Sequence changes in a minibinder against an enoyl-CoA hydratase/isomerase family protein

The target is an enoyl-CoA hydratase/isomerase family protein from a Chloroflexota bacterium, possibly a single domain of it. The site is a mainly helical surface with adjoining loops, addressed by a 65-residue minibinder. All structures are predicted, and every statement about binding rests on computed assessments of their interfaces, not on measurement.

Target sequence: MRTDFQNMLVEQDESVVTLTMNRPDVLNAINTLMLEELTEAVEAAAHNDAIRCVVLAGAGQAFGAGQDLTEFGSAHAGSQPLKVSEHLAKYHRLILGICHMPKPVIAAIQGVATGISLNIALAWMRRPGHWRSGWQTDPLAHIGSSKSLCTNR

Starting binder: SRFVGLALINEYINGYAAATVPETLSPERIEELYERAIRRVERRSGRRVSEEDKEWLREQVEDPL

Predicted complex (target, then binder):
Amino acid sequence: MRTDFQNMLVEQDESVVTLTMNRPDVLNAINTLMLEELTEAVEAAAHNDAIRCVVLAGAGQAFGAGQDLTEFGSAHAGSQPLKVSEHLAKYHRLILGICHMPKPVIAAIQGVATGISLNIALAWMRRPGHWRSGWQTDPLAHIGSSKSLCTNR
Amino acid sequence: SRFVGLALINEYINGYAAATVPETLSPERIEELYERAIRRVERRSGRRVSEEDKEWLREQVEDPL
């Protein structure tokens, strides 16, 4: 699995991969590059039979402050402004990748988790037609051992 | 204003994200997301969103289909 991402860290321990959003200075606000990197990593994890569980995390004091709005609005010289529809298409691809993951995708949440960051954190648990009672009774706050939850589910 | 416009984009994105389990949203559902974003910004700000800012939001959001 690729490990040279700019806005994300990848750490694998046995069959568990941890994908850590790594823009702590802005509370892991999700810009276009981070969205693309998360999607690439999620799709790679889905196709890697050695990986049995995915953990989503945030570096620093917050899990994620939602959408990075600095990419919208006025164009800078020589570039076009980011279109909301194009951004949502990338978000949609990520969410579908998580929802269709045939392995658990669990969030290790600390601090702020809001907006699209919260929706990403909950996507696997909220997927249509699939409920697991154990997943809904655990706190979405910090889980003591994400690896233990992955191996027991 | 720019601050109102960015707040509208944020609320539209959040509404879309919360609704996204279906592969395609109908035009009627997309219009509901526009109205939801406007209502949420008005509720939080205590002010009405101007027609200029509403039109700006529509320009930032491409054809929902």

Residues belong to the binder unless labelled as the target's. Initially, L6, I9, N10, Y12, I13, Y16 and A17 of helix 1 lie along a largely hydrophobic strip that includes target L69, F72, L88 and Y91. In helix 3, Q60 and V61 meet target V84. Each candidate is compared with the parent sequence, the best design up to that point.

Candidate 1. The I13V/P22N/E23Q variant's predicted affinity probably sinks below that of the parent sequence. I13 ordinarily fits among target Q67, F72, V84 and L88, whereas P22 and E23 only graze target H92. Valine may underfill the space at 13, but the variant cannot be placed reliably.

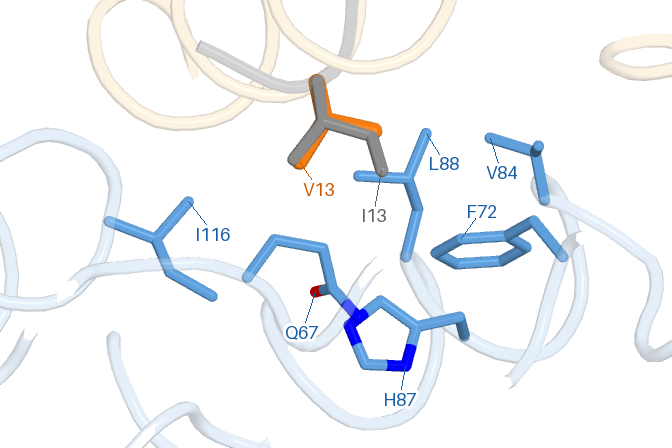
I13V near target Q67, F72, V84 and L88, with the old side chain gray, the new one orange and target residues blue. Throughout, dashed lines are the polar contacts of just the one model drawn; the text goes by what most predictions agree on, which may be fewer bonds.

Candidate 2. In the model, R2Y, L6D and V61A together seem to hurt binding severely. No dependable complex emerges. In the parent sequence, L6 covers target F72, V61 meets target V84, and R2 has no stable partner. A carboxylate beside an aromatic ring and a shortened side chain at 61 are both plausible costs.

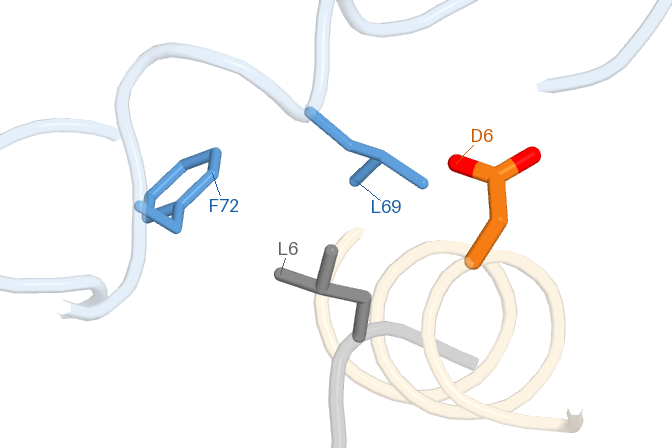
L6D near target L69 and F72, overlaid on the earlier pose.

Candidate 3. By the model's reckoning, Y16M/A17L/P22Y is a weaker binder than the parent sequence. Y16 normally rests against target L88, and A17 sits among target Y91, I116 and N119. Leucine might crowd that recess, although the uncertain placement leaves all three changes suspect.

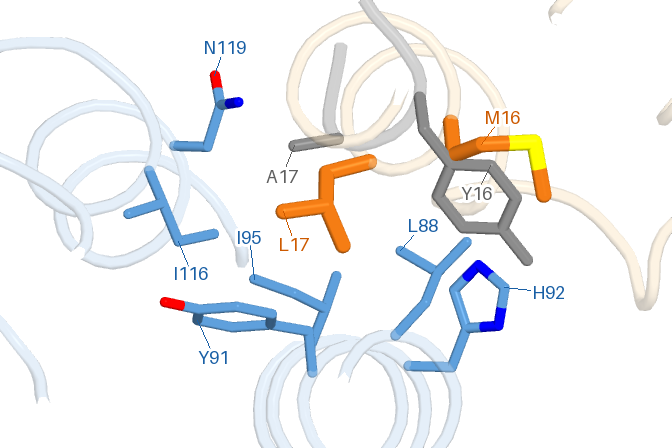
A17L and Y16M near target L88, Y91, I116 and N119.

Candidate 4. With A17V, T20V and P22R, predicted affinity probably rises far above that of the parent sequence. V17 keeps alanine's contacts and adds target I95. T20 only brushed target H92; V20, similar in shape but without the hydroxyl, lies against target H92, I95 and L96. I13 also gains target Y91, and Y16 a hydrogen bond to target H92. R22 approaches the like-charged target R126, so better nonpolar packing is the likelier explanation, though no change is isolated. All three are carried forward.

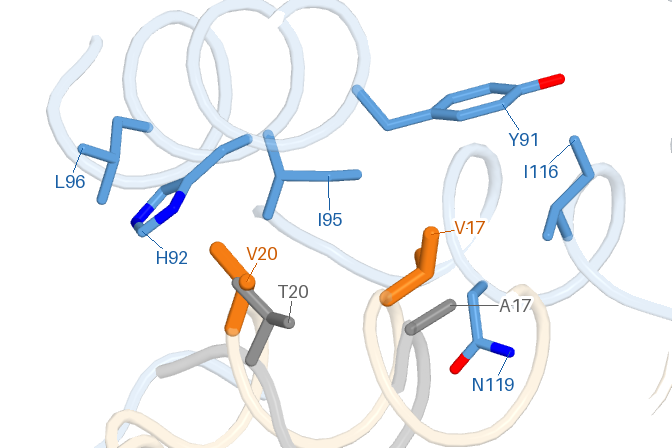
A17V and T20V beside target Y91, H92, I95, L96 and I116.

Candidate 5. V21T, R22Y and L65I seem to impair modelled binding. V21 touches target I95 and A123, but the more polar threonine keeps only A123, and E23 loses target P128. Y22 removes the like-charge pairing with target R126 while making little contact itself, and position 65 stays unengaged. The lost packing may outweigh any electrostatic relief.

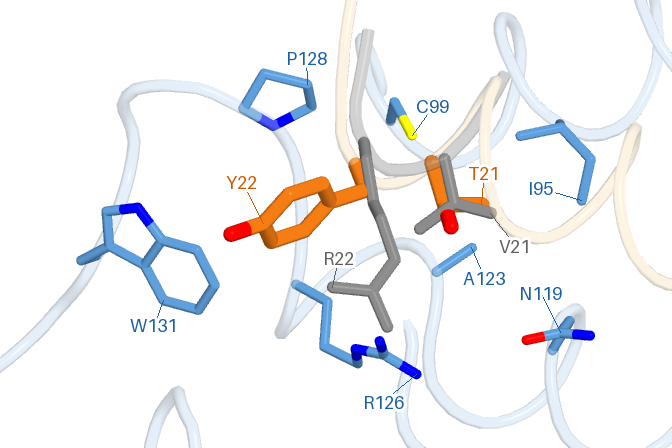
V21T and R22Y near target I95, A123, R126 and P128.

Candidate 6. The model rates L6E/V20L/E23F a weaker binder than the parent sequence. E6 retains target F72 and hydrogen-bonds to the backbone of target G73, F23 adds target C99, and V21 and W56 gain contacts. L20, however, loses target L96. A poorer fit there, or charge beside target F72, may cancel these additions.

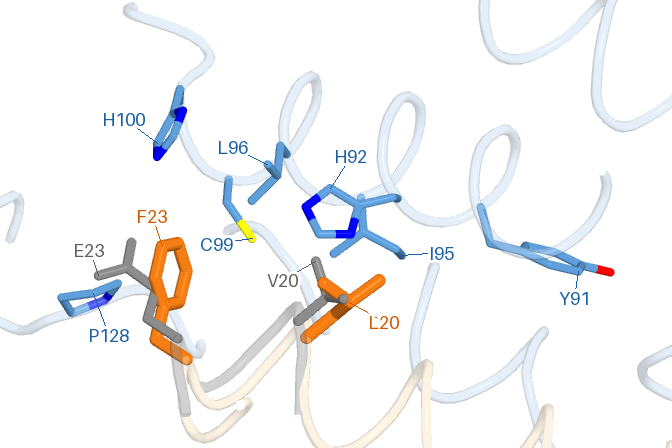
E23F and V20L near target H92, I95, L96, C99 and P128.

Candidate 7. Predicted affinity for N14R/A18G/V20P probably falls far below that of the parent sequence. Its binding mode is unresolved. Proline removes a backbone hydrogen-bond donor and glycine adds flexibility, so both could destabilize helix 1 where V20 meets the target. Arginine is also much bulkier than the asparagine adjoining target G115.

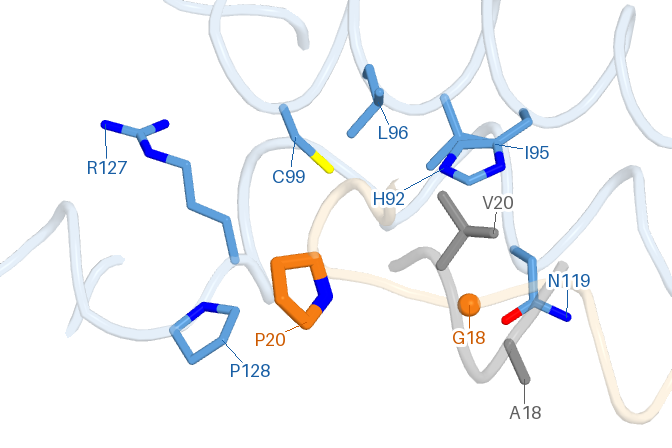
V20P and A18G near target H92, I95, L96 and N119, overlaid on the earlier pose.

Candidate 8. N14D, A18L and V21A seem to help predicted binding. D14 stays against target G115 and adds a hydrogen bond to target N119, whose amide can donate to a carboxylate. L18 makes fuller contact with target N119 than alanine did, while V17 loses it. A21 gives up valine's packing and only skims target I95 and nearby residues. The gains at 14 and 18 plausibly compensate, and this becomes the parent sequence.

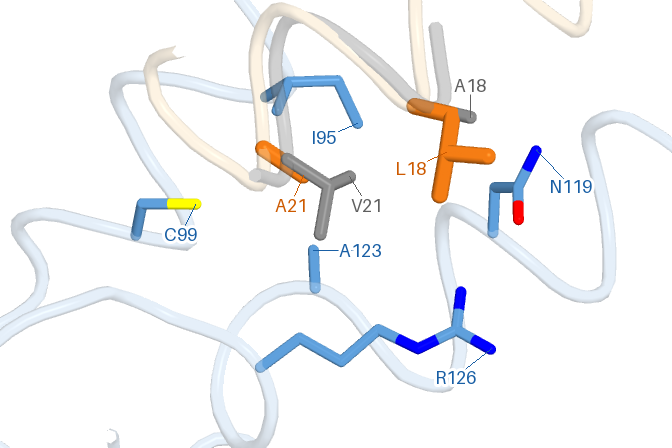
V21A and A18L near target I95, N119 and A123.

Candidate 9. As modelled, D14E/R22Y/L25A is a weaker binder than the parent sequence. E14 still reaches target G115 but loses the hydrogen bond to target N119, suggesting that length matters as well as charge. Y22 now lies against target R126, A25 loses a marginal contact with target H92, and L65 leaves target A89.

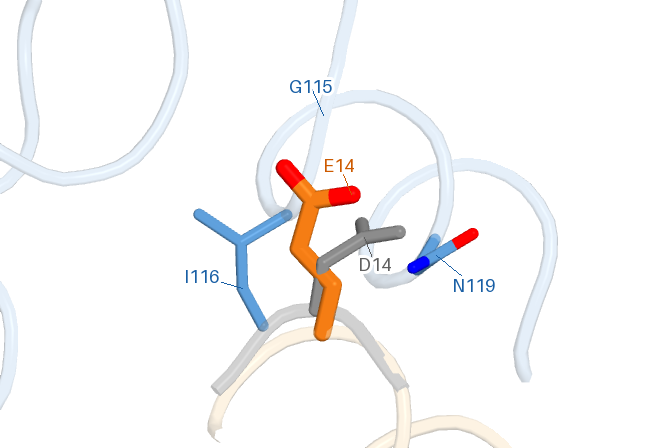
D14E beside target G115, I116 and N119.

Candidate 10. The L18Q/D63T/P64T variant's computed affinity probably stays level with that of the parent sequence. Q18 loosens contact with target N119 as V17 regains it. In the terminal loop, T63 settles against target S85, T64 drifts from it, and L65 loses target A89. These exchanges may be minor or may offset each other; none is retained.

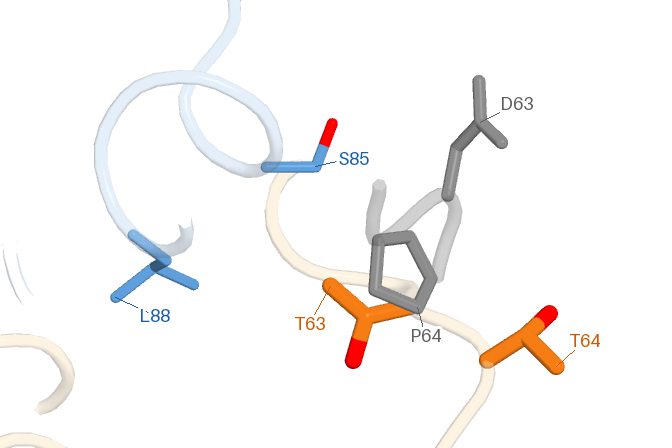
D63T and P64T near target S85 and L88, with the old binder overlaid on the new pose.

Candidate 11. N10E, E55A and E59D appear to improve modelled binding. E10 contacts target L69 as asparagine did, positions 55 and 59 of helix 3 have no steady partner before or after, and L65 loses target A89. The contacts do not explain the gain. All three changes enter the parent sequence.

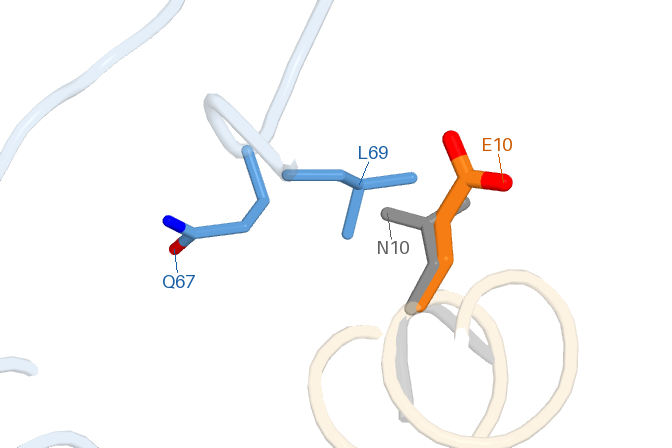
N10E beside target Q67 and L69.

Candidate 12. By the model's estimate, Y12V/Q60T/V61L binds more weakly than the parent sequence. T60 and L61 both preserve contact with target V84, but V12 scarcely reaches target L88, which tyrosine covered. Loss of that broad aromatic surface is the most visible candidate for a cause.

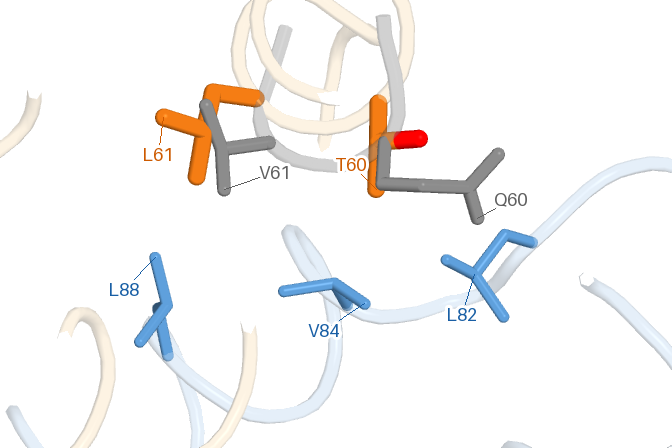
V61L and Q60T near target L82, V84 and L88.

Candidate 13. With I13K, D14Y and V17H, expected affinity probably drops far below that of the parent sequence. The model finds no trustworthy arrangement. Charged or polar groups replace I13 and V17, which both adjoin target Y91 and would be costly places to bury them. Tyrosine also removes the carboxylate that accepts a hydrogen bond from target N119.

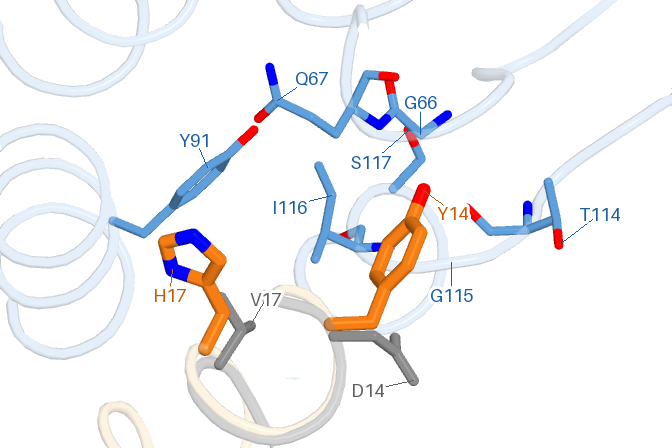
V17H and D14Y near target Y91, G115 and I116, overlaid on the earlier pose.

Candidate 14. E10F, D14L and A21D seem very harmful to predicted binding. The variant's position is uncertain, so explanations are tentative. Leucine cannot reproduce the side-chain hydrogen bond of D14, aspartate at 21 brings charge near target I95, and phenylalanine adds bulk beside target L69.

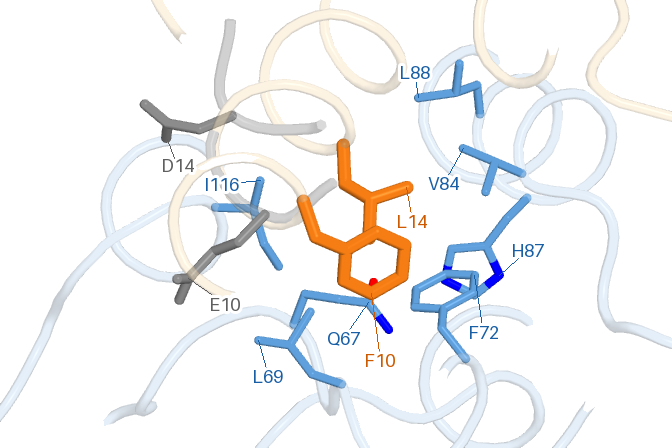
D14L and E10F near target Q67, L69 and I116, overlaid on the earlier pose.

Candidate 15. The model judges R2M/Y12N/Q60N a much weaker binder than the parent sequence. It yields no reliable complex. R2 has only a glancing contact with target G73, so the likelier costs are the shorter, polar asparagines replacing Y12 at target L88 and Q60 at target V84.

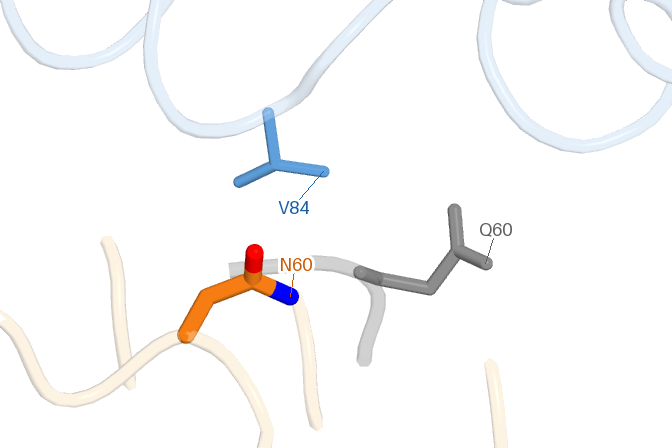
Q60N near target V84, overlaid on the earlier pose.

Candidate 16. The Y12D/D63L/L65V variant's predicted affinity probably sinks far below that of the parent sequence. Its placement is again doubtful. L63 removes a like charge near target E86, and L65 only brushed target K83. Aspartate in place of the ring covering target L88 is the more probable liability, consistent with the other changes at 12.

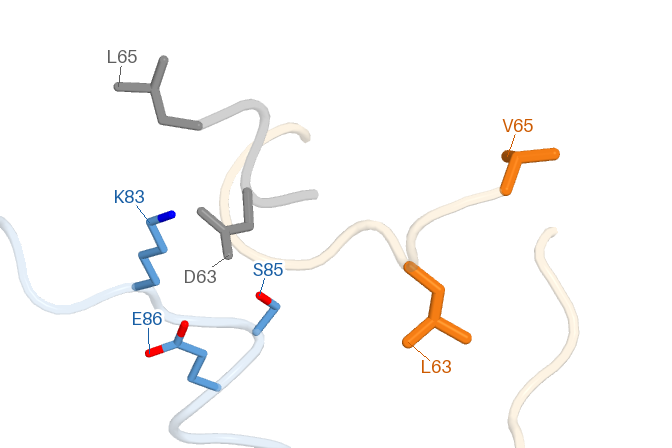
D63L and L65V near target K83, S85 and E86, overlaid on the earlier pose.

Candidate 17. L6R, I13V and D63E seem to damage computed binding heavily. R6 moves from target F72 to L69, and V13 keeps target L88 and Y91 but loses Q67 and F72. E63 lightly touches target S85, and D59 gains a salt bridge to target K83. That bridge apparently cannot offset the lost packing around target F72.

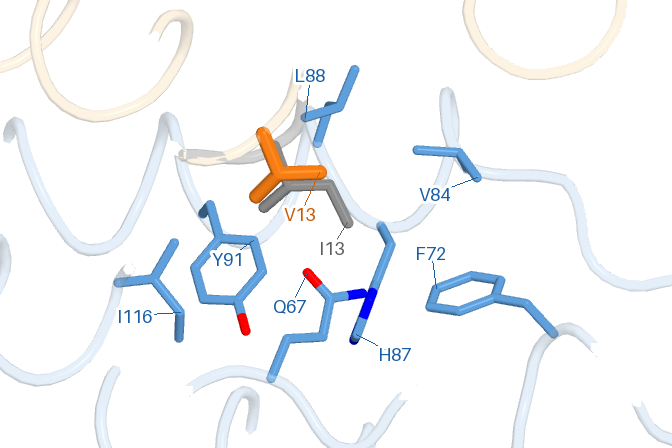
I13V near target Q67, F72, L88 and Y91.

Candidate 18. By the model's reckoning, L6V/I9N/E10A is a far weaker binder than the parent sequence. No convincing complex is obtained. Valine shortens the contact with target F72, asparagine puts an amide where I9 meets target F72 and V84, and alanine offers less surface to target L69. Together they probably loosen this end of helix 1.

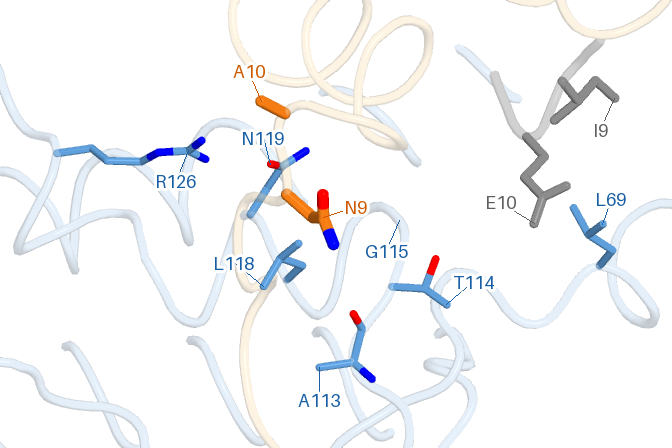
I9N and E10A with target L69, G115 and N119, overlaid on the earlier pose.

The best design is candidate 11, which carries N10E, N14D, A17V, A18L, T20V, V21A, P22R, E55A and E59D. Its interface is modelled with confidence, and it is predicted to bind far better than the starting design.

Final binder: SRFVGLALIEEYIDGYVLAVARETLSPERIEELYERAIRRVERRSGRRVSEEDKAWLRDQVEDPL

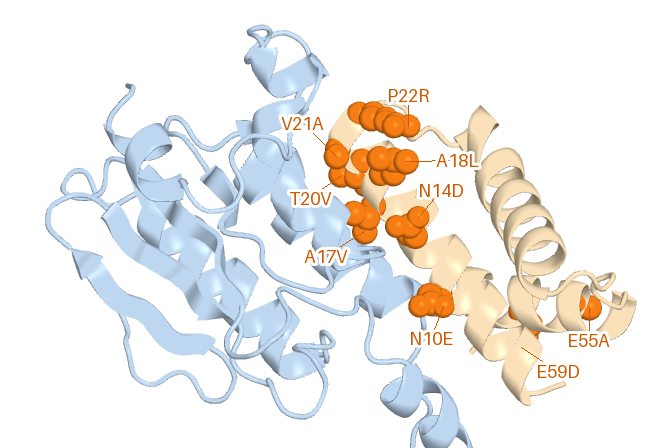
The final complex, with the target pale blue, the binder pale orange and side chains that differ from the start as orange spheres.

For this target, the predictions favor a continuous hydrophobic face on helix 1, although grouped changes make each preference an inference. L6, I9 and I13 surround target F72, and aromatic Y12 and Y16 cover target L88. Compact valines at 17 and 20 suit the surface around target Y91, I95 and L96, while Q60 and V61 meet target V84. The favored polar contacts are hydrogen bonds from Y16 to target H92 and from a short aspartate at 14 to target N119.

The predictions disfavor smaller or charged replacements at 6, 9, 12 and 13, larger side chains at 17 and 20, and proline or glycine in this part of helix 1. R22 and D63 remain near like charges on the target, but no candidate that removes either pairing improves predicted binding.